# Shaping an antibody against an Orientia (p)ppGpp synthetase

The target is a (p)ppGpp synthetase from Orientia tsutsugamushi, possibly just one domain of it. The site is mostly helical and mixes hydrophobic with charged side chains. The binder is an antibody Fv.

Target sequence: MNQDKVELLLIKLLDRLNNIKTIFIKPAKRRQEIILETQQEFIPLAEYLKLPKIAIELNKYCELYAT

Starting design: VH: EVQLVESGGGLVQPGGSLRLSCAASGFTISNYNMNWVRQAPGKGLEWVGEISRKRDSYTTHYAESVKGRFTISRDDSKNSLYLQMNSLKTEDTAVYYCARALAIKISGIIFYLNVEPWGQGTTVTVSS VL: DIVMTQTPLSLSVTPGQPASISCKSSQSLLDSNGDNVLNWVLQKPGQSPQRLIYEASNRDSGVPDRFSGSGSGTDFTLKISRVEAEDVGVYYCMQSLSPLTFGQGTKLEIK

Modelled complex:
Amino acid sequence: MNQDKVELLLIKLLDRLNNIKTIFIKPAKRRQEIILETQQEFIPLAEYLKLPKIAIELNKYCELYAT
Amino acid sequence: EVQLVESGGGLVQPGGSLRLSCAASGFTISNYNMNWVRQAPGKGLEWVGEISRKRDSYTTHYAESVKGRFTISRDDSKNSLYLQMNSLKTEDTAVYYCARALAIKISGIIFYLNVEPWGQGTTVTVSS
Amino acid sequence: DIVMTQTPLSLSVTPGQPASISCKSSQSLLDSNGDNVLNWVLQKPGQSPQRLIYEASNRDSGVPDRFSGSGSGTDFTLKISRVEAEDVGVYYCMQSLSPLTFGQGTKLEIK
């Protein structure tokens, strides 16, 4: 159970990292929702999983597309 | 590196006041619930109170033993957590720790990811 | 609030022997994902508390494999297969649903 949970969360984290690179094509409201969710949920998840490079990269894309 | 550093402890008389600070580095507290926990000399750990993250409207909750006397606040722009202690009693003598907590919501599912590292503590002594 | 009850409150153990600590909660610690939100924390003499076990059974980084956690729902156990001198301190179970609550602690000593 706990190992399956870690694997699931890692998969979701990596999916978000891949998908955040192209959120520019989404409607503005949806982009805002994705950025907020990434900042509030996925960046702390990356820190929890001890993946600081992923947290930094997620934040980079959040800042890039926040304008 | 993730760190929490408590400060502001000292000697104070019963009925006095003291303000504790908790400075965070290596992470941004705005996305975390924050907690104060204390330990009286020779005793176990006792939760003091919590303040939720901005998304959860900064709601506070307190242990019954401190309700009405202690106030938790945070300043996310300074990456800091505070504990204002008023009407201090001798039983408030303790080492005070701050600790972060994480509950995240992904795809409608809430994941409780455990209380993360503790600070090193600051000592409060309430004595005549 | 969820009440956490630890037994025993103190242990005196000959080096190399096993130790076992029980923690019972007043309500189930299973969250909606079926995960137990139960931690074991060690406070060594003169130190801040440090996490040993999270989610009932997962060892934190750097924790020796002689430590193991088990249990689910309301009944949890921490076992040390061979106690060493460095294991002395006070062991707490803690649940991390809101608000946090702790067991009373179990003081482990070497005899």

Numbering is sequential along each chain. H: and L: mark the antibody's heavy and light chains, and target residues have no prefix. The site includes the N-terminal stretch from M1 to K12 and a second stretch from E37 to Y48. Initially, CDR-H1 sits by P44 and E47, CDR-H2 by Q40 and E41, and the light chain by N2 and K5, while CDR-H3 spans both stretches.

All structures and binding effects here are a prediction model's presumably sensible guesses, not measurements. Each mutant is built from and compared with the current lead, the best design so far.

## 1. What does H:F111Y do in CDR-H3?

Prediction: The substitution is advantageous, and this mutant becomes the current lead. Tyrosine rests against K5 and L9 just as phenylalanine does, while L:N58 loses a hydrogen bond to N2. These contacts do not explain why the added hydroxyl helps.

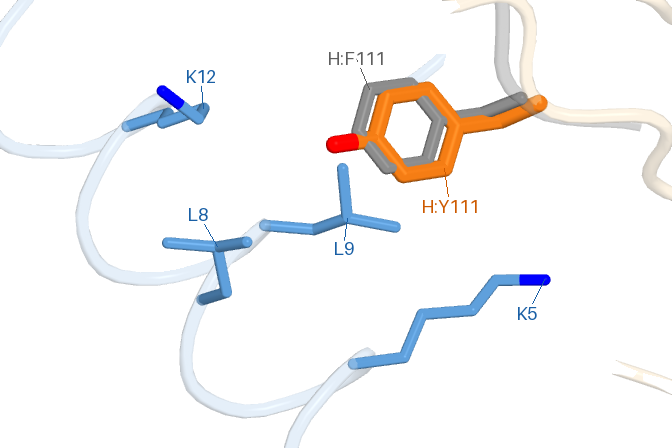
H:F111Y beside K5, L8, L9 and K12, with the old side chain in gray, the new one in orange and target residues in blue. Only one of the repeated predictions is pictured each time, with dashes for its possible hydrogen bonds; the discussion ignores those that don't recur across predictions.

## 2. Does H:K105R change anything?

Prediction: It is tolerated, with no real difference, so the current lead stays. This CDR-H3 residue hydrogen-bonds to E41 through its backbone, which lysine and arginine can do equally well.

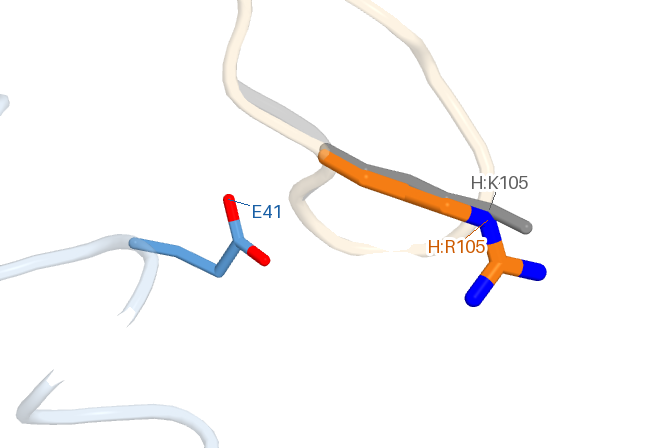
H:K105R next to E41.

## 3. How does H:L102W fare?

Prediction: The mutant is a far poorer predicted binder and is dropped. The CDR-H3 leucine touches P44, whereas the tryptophan version cannot be placed reliably on the target. Bulk may be the trouble, but there are no trustworthy contacts to check.

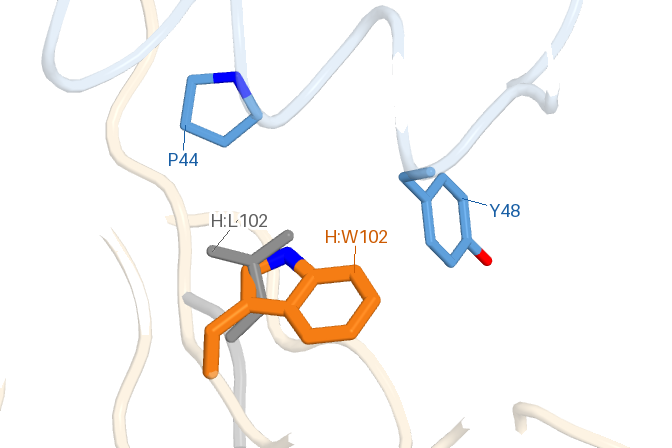
H:L102W near P44 and Y48.

## 4. What comes of combining H:N31Y, H:R55A and H:K105R?

Prediction: The calculation favors the trio, and all three enter the current lead. In CDR-H1, H:Y31 extends asparagine's contact with P44 to I43 and E47, as a broad ring can. In CDR-H2, H:A55 still touches Q40 but gives up arginine's salt bridge to E41, while H:R105 forms one with that glutamate.

Elsewhere, H:T28 gains hydrogen bonds to E47, the H:S107 backbone bonds to E37, and H:L102 leaves P44. No single substitution can take the credit.

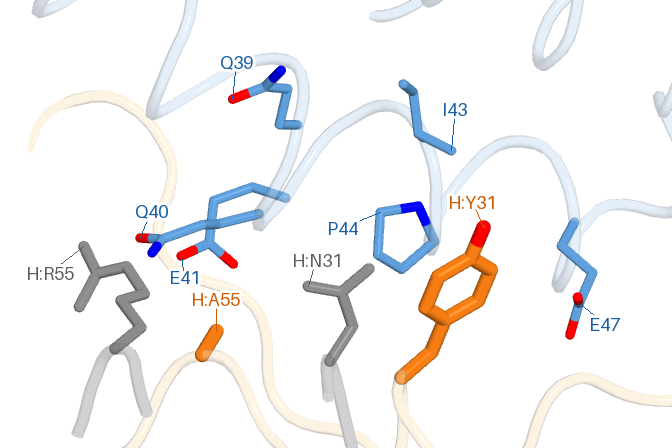
H:N31Y and H:R55A with Q40, E41, I43, P44 and E47.

## 5. What happens with H:Y31K?

Prediction: A large predicted loss follows, so tyrosine stays. Lysine reaches only P44, letting go of I43 and E47. The bonds from H:T28 to E47 also vanish, as does the contact of H:L102 with Y48. Despite the nearby glutamate, this patch seems to suit a ring more than a flexible positive side chain.

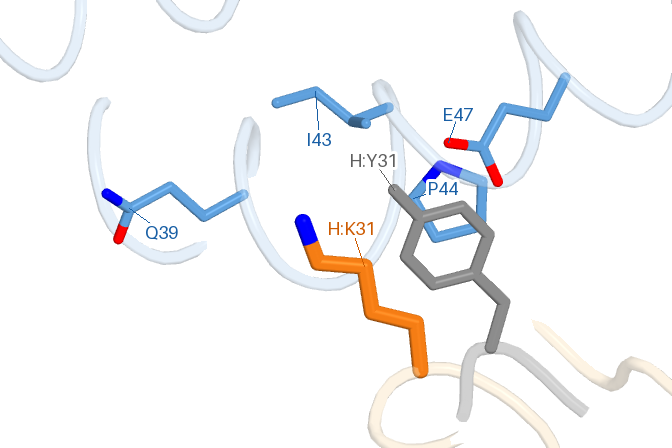
H:Y31K beside Q39, I43, P44 and E47.

## 6. How do H:Y111L, L:Y54R and L:E55D work together?

Prediction: The set is strongly disfavored by the calculation. H:L111 keeps L9 but loses K5. In CDR-L2, the shorter L:D55 contacts M1 instead of forming a salt bridge with K5, and the neighboring framework position, now L:R54, moves from M1 to Y48.

The backbone bond from H:Y112 to K5 disappears too. A loosened hold on K5 is a plausible cause, though the three effects cannot be separated.

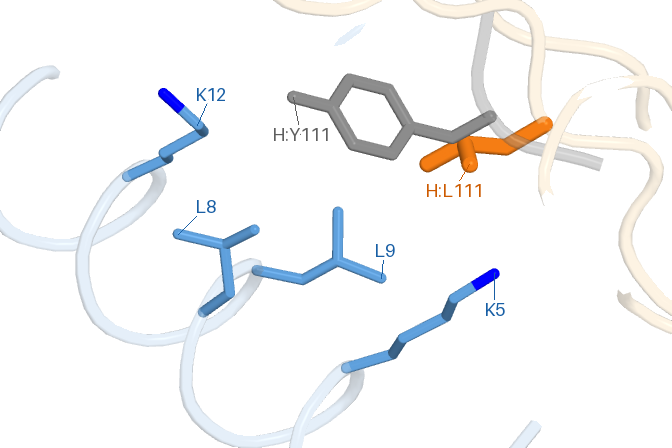
H:Y111L with K5, L8, L9 and K12.

## 7. Does the isomer swap H:I106L matter?

Prediction: It is damaging, and isoleucine is retained. This CDR-H3 position keeps F42 but trades K12 for E41. CDR-H1 gains contacts with Q39 and P44, yet both H:T28 and H:Y31 lose E47. Moving a side-chain branch may be enough to shift how the antibody sits.

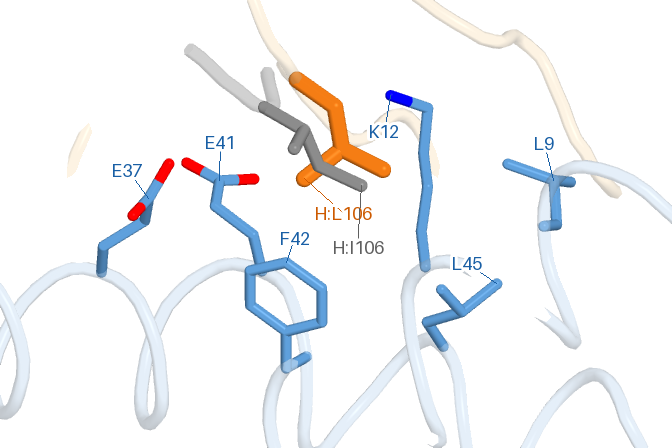
H:I106L among K12, E41, F42 and L45.

## 8. What is the effect of H:T28R, H:Y31F and H:R105E?

Prediction: This is a much poorer predicted binder, with no dependable bound arrangement. In the current lead, H:T28 and H:Y31 both engage E47, and H:R105 pairs with E41. A glutamate facing E41 could be repelled, but the other substitutions may contribute.

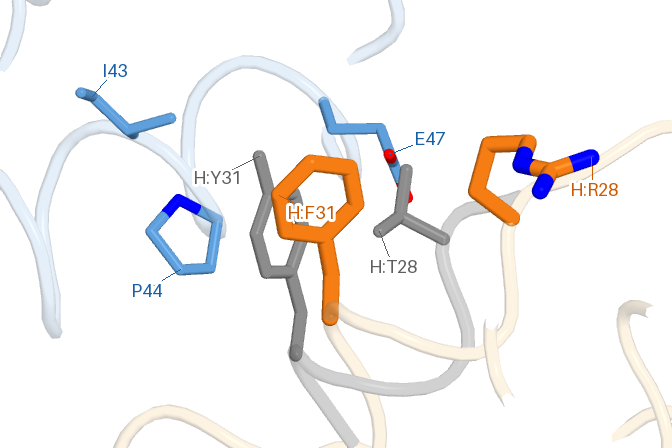
H:Y31F and H:T28R, overlaid on the earlier design's pose, near I43, P44 and E47.

## 9. What does H:Y112T change?

Prediction: The effect is about neutral, and the current lead is unchanged. Threonine preserves the backbone hydrogen bond to K5, suggesting that this CDR-H3 position does not need its ring.

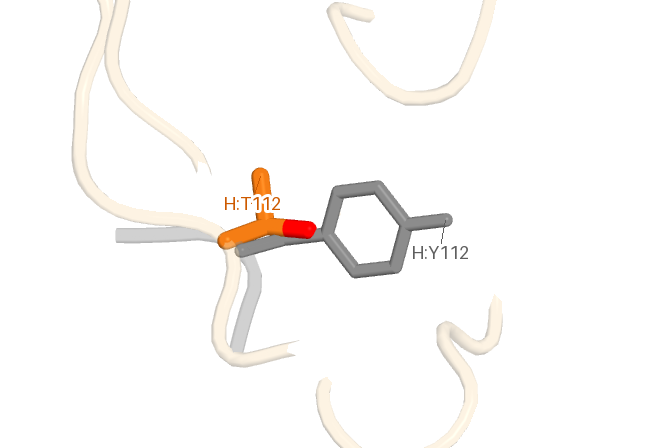
H:Y112T, with no target residue close enough to draw.

## 10. How does H:Y31F do alone?

Prediction: It is tolerated, scoring about level, and is not carried forward. Phenylalanine covers the same I43, P44 and E47, and the H:L113 backbone gains a bond to Y48. The ring appears to matter more than the hydroxyl, so this substitution alone is unlikely to explain mutant 8.

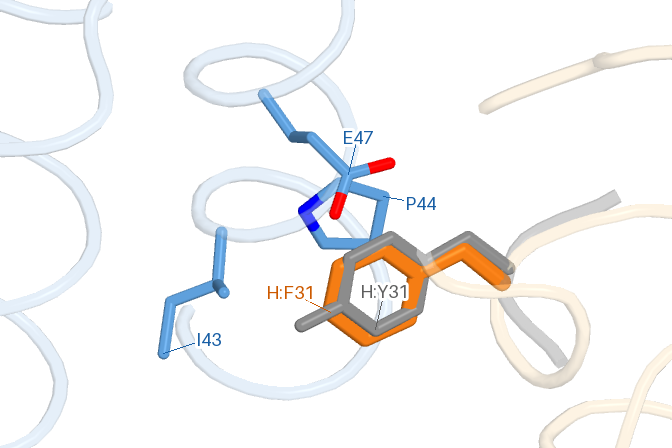
H:Y31F against I43, P44 and E47.

## 11. What follows from H:F27R in CDR-H1?

Prediction: The calculation disfavors it. Phenylalanine only grazes E47, while arginine lies against it without forming a salt bridge. Meanwhile H:T28 loses its bonds to E47 and H:Y31 loses I43. The new contact may come at the expense of more useful ones.

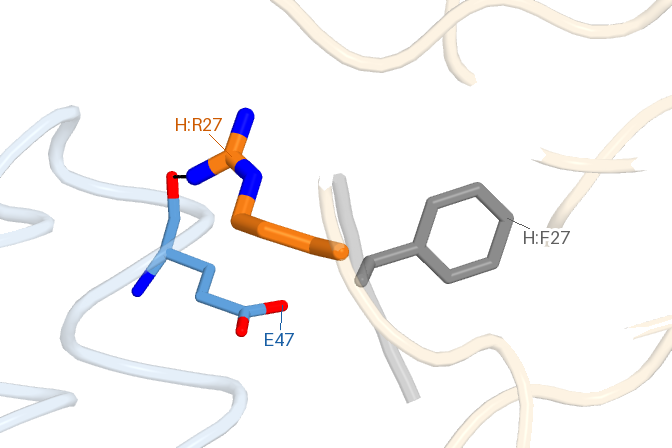
H:F27R near E47, with the old binder overlaid on the new pose.

## 12. What about H:R105D, H:S107G and L:V37A?

Prediction: Together they are severely damaging, and no reliable complex emerges. In the current lead, H:R105 bonds to E41 and H:S107 to E37, while L:V37 in CDR-L1 has no consistent target contact. As in mutant 8, an acid near E41 is a suspect, although glycine could also loosen the loop.

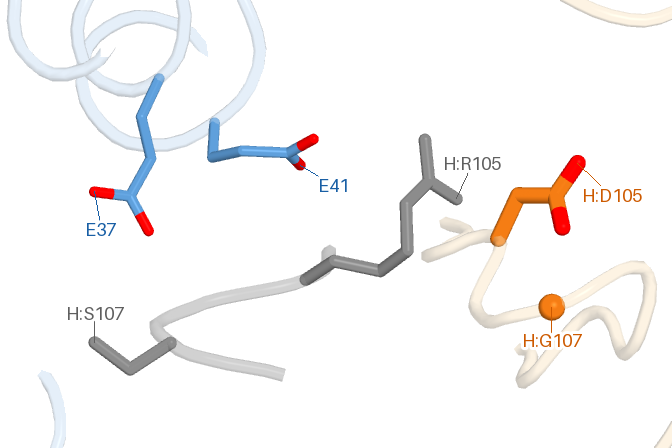
H:R105D and H:S107G, overlaid on the earlier design's pose, with E37 and E41.

## 13. How does H:L102W behave in the current lead?

Prediction: It is again a predicted loss, though a less severe one. Leucine touches Y48 here, and tryptophan spreads across P44, L45 and Y48, while H:Y31 loses I43. Both attempts fit the idea that this space accommodates a large ring poorly, even when it touches more of the target.

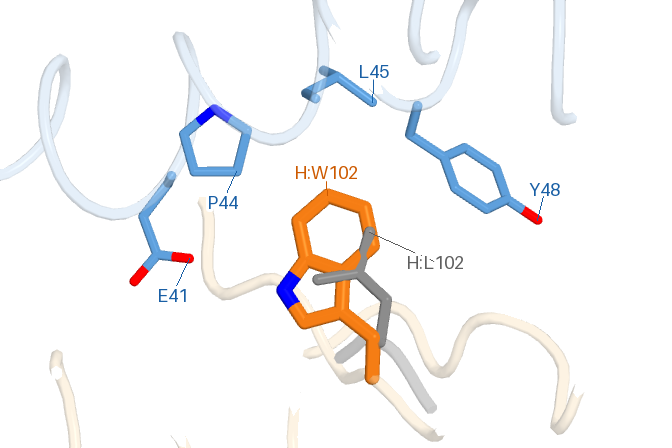
H:L102W with E41, P44, L45 and Y48.

## 14. What does H:A55K do in CDR-H2?

Prediction: The mutant is heavily disfavored, so alanine stays. Lysine keeps Q40 and adds a salt bridge to E41, but H:T28 loses its hydrogen bonds to E47. Those bonds are also absent with the original arginine here. With H:R53 and H:R105 already at E41, another long cation may pull the antibody out of position.

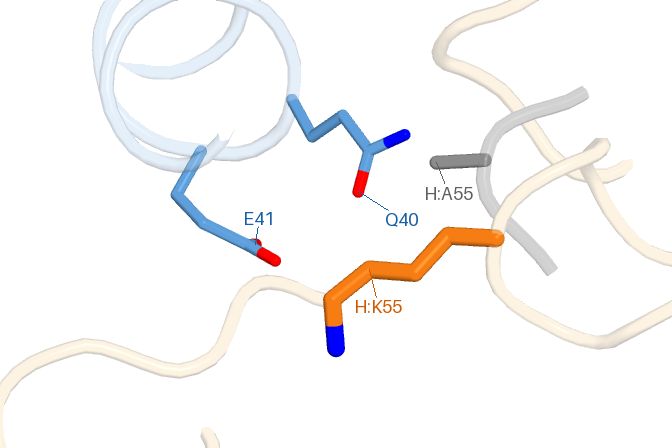
H:A55K beside Q40 and E41.

## 15. Where do H:F27W, H:R53Q and H:Y111I take the design?

Prediction: They bring a large predicted loss, leaving the antibody's placement uncertain. In the current lead, H:R53 of CDR-H2 bonds to the Q40 backbone and forms a salt bridge with E41, a pairing that neutral glutamine cannot reproduce. The mutant also adds bulk near E47 and removes the ring at K5 and L9, so the cause is unresolved.

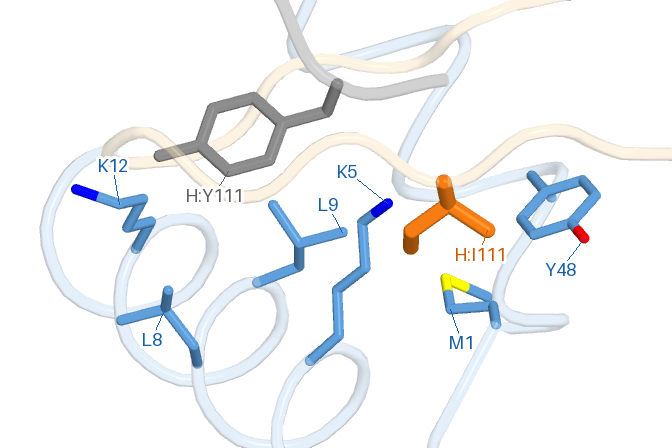
H:Y111I, overlaid on the earlier design's pose, near M1, K5, L9 and Y48.

## 16. What does H:Y111I do by itself?

Prediction: It makes a poorer predicted binder and is set aside. Isoleucine keeps L9 and picks up M1 and Y48 but loses K5, and H:S107 loses its bond to E37. Leucine also misses K5 in mutant 6, suggesting that an aromatic ring is better at spanning L9 and the lysine's hydrocarbon stem.

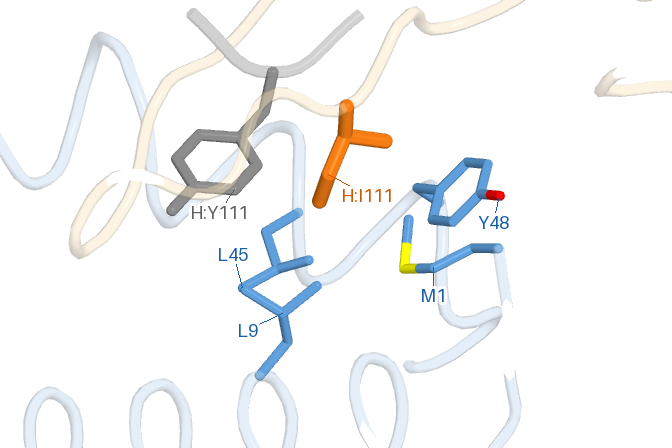
H:Y111I with M1, L9, L45 and Y48, the old binder overlaid on the new pose.

## 17. Does L:S96F in CDR-L3 make a difference?

Prediction: It is a predicted gain and joins the current lead. Neither serine nor phenylalanine touches the target consistently, but the H:L113 backbone gains a hydrogen bond to Y48. The ring might steady CDR-H3 indirectly. However, the same bond appears in mutant 10 without benefit, so the contacts do not fully explain the gain.

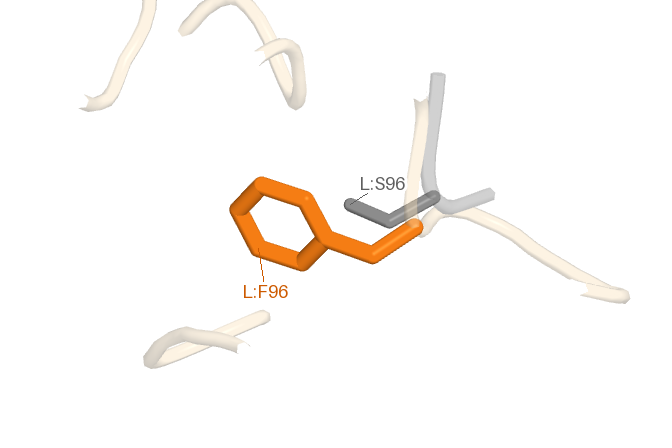
L:S96F, with no target residue near enough to show.

## The resulting design

The best design overall carries H:N31Y, H:R55A, H:K105R, H:F111Y and L:S96F. It is a far better predicted binder than the start, with a confidently modelled interface.

Final design: VH: EVQLVESGGGLVQPGGSLRLSCAASGFTISYYNMNWVRQAPGKGLEWVGEISRKADSYTTHYAESVKGRFTISRDDSKNSLYLQMNSLKTEDTAVYYCARALAIRISGIIYYLNVEPWGQGTTVTVSS VL: DIVMTQTPLSLSVTPGQPASISCKSSQSLLDSNGDNVLNWVLQKPGQSPQRLIYEASNRDSGVPDRFSGSGSGTDFTLKISRVEAEDVGVYYCMQFLSPLTFGQGTKLEIK

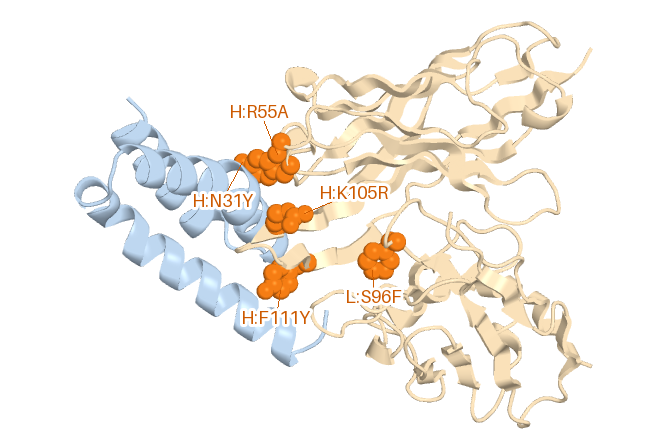
The whole final complex, with the target in pale blue, the binder in pale orange and side chains that differ from the start as orange spheres.

## What this target wants

The predictions favor aromatic rings in two places: tyrosine or phenylalanine at H:31, over I43, P44 and E47, and tyrosine at H:111, against K5 and L9. Between them, H:L102, H:I104 and H:I106 meet Y48, L45 and F42 with medium-sized hydrophobic side chains. Phenylalanine is also favored at L:96, away from direct contact.

Three charged target residues organize the polar contacts. E47 takes hydrogen bonds from H:T28 and H:Y32, and several disfavored mutants lose those from H:T28. E41 pairs with H:R53 and bonds to the backbone of H:105, where lysine and arginine do about equally well in the direct comparison. K5 forms salt bridges with L:D35 and L:E55.

The calculations argue against tryptophan at H:102, leucine at H:106 and aliphatic replacements at H:111. Acids at H:105 look risky too, though they appear only in combinations. Positive side chains at H:27, H:31 and H:55 are all disfavored despite nearby glutamates, so a new charge pair seems to count for less than keeping the existing contacts in place.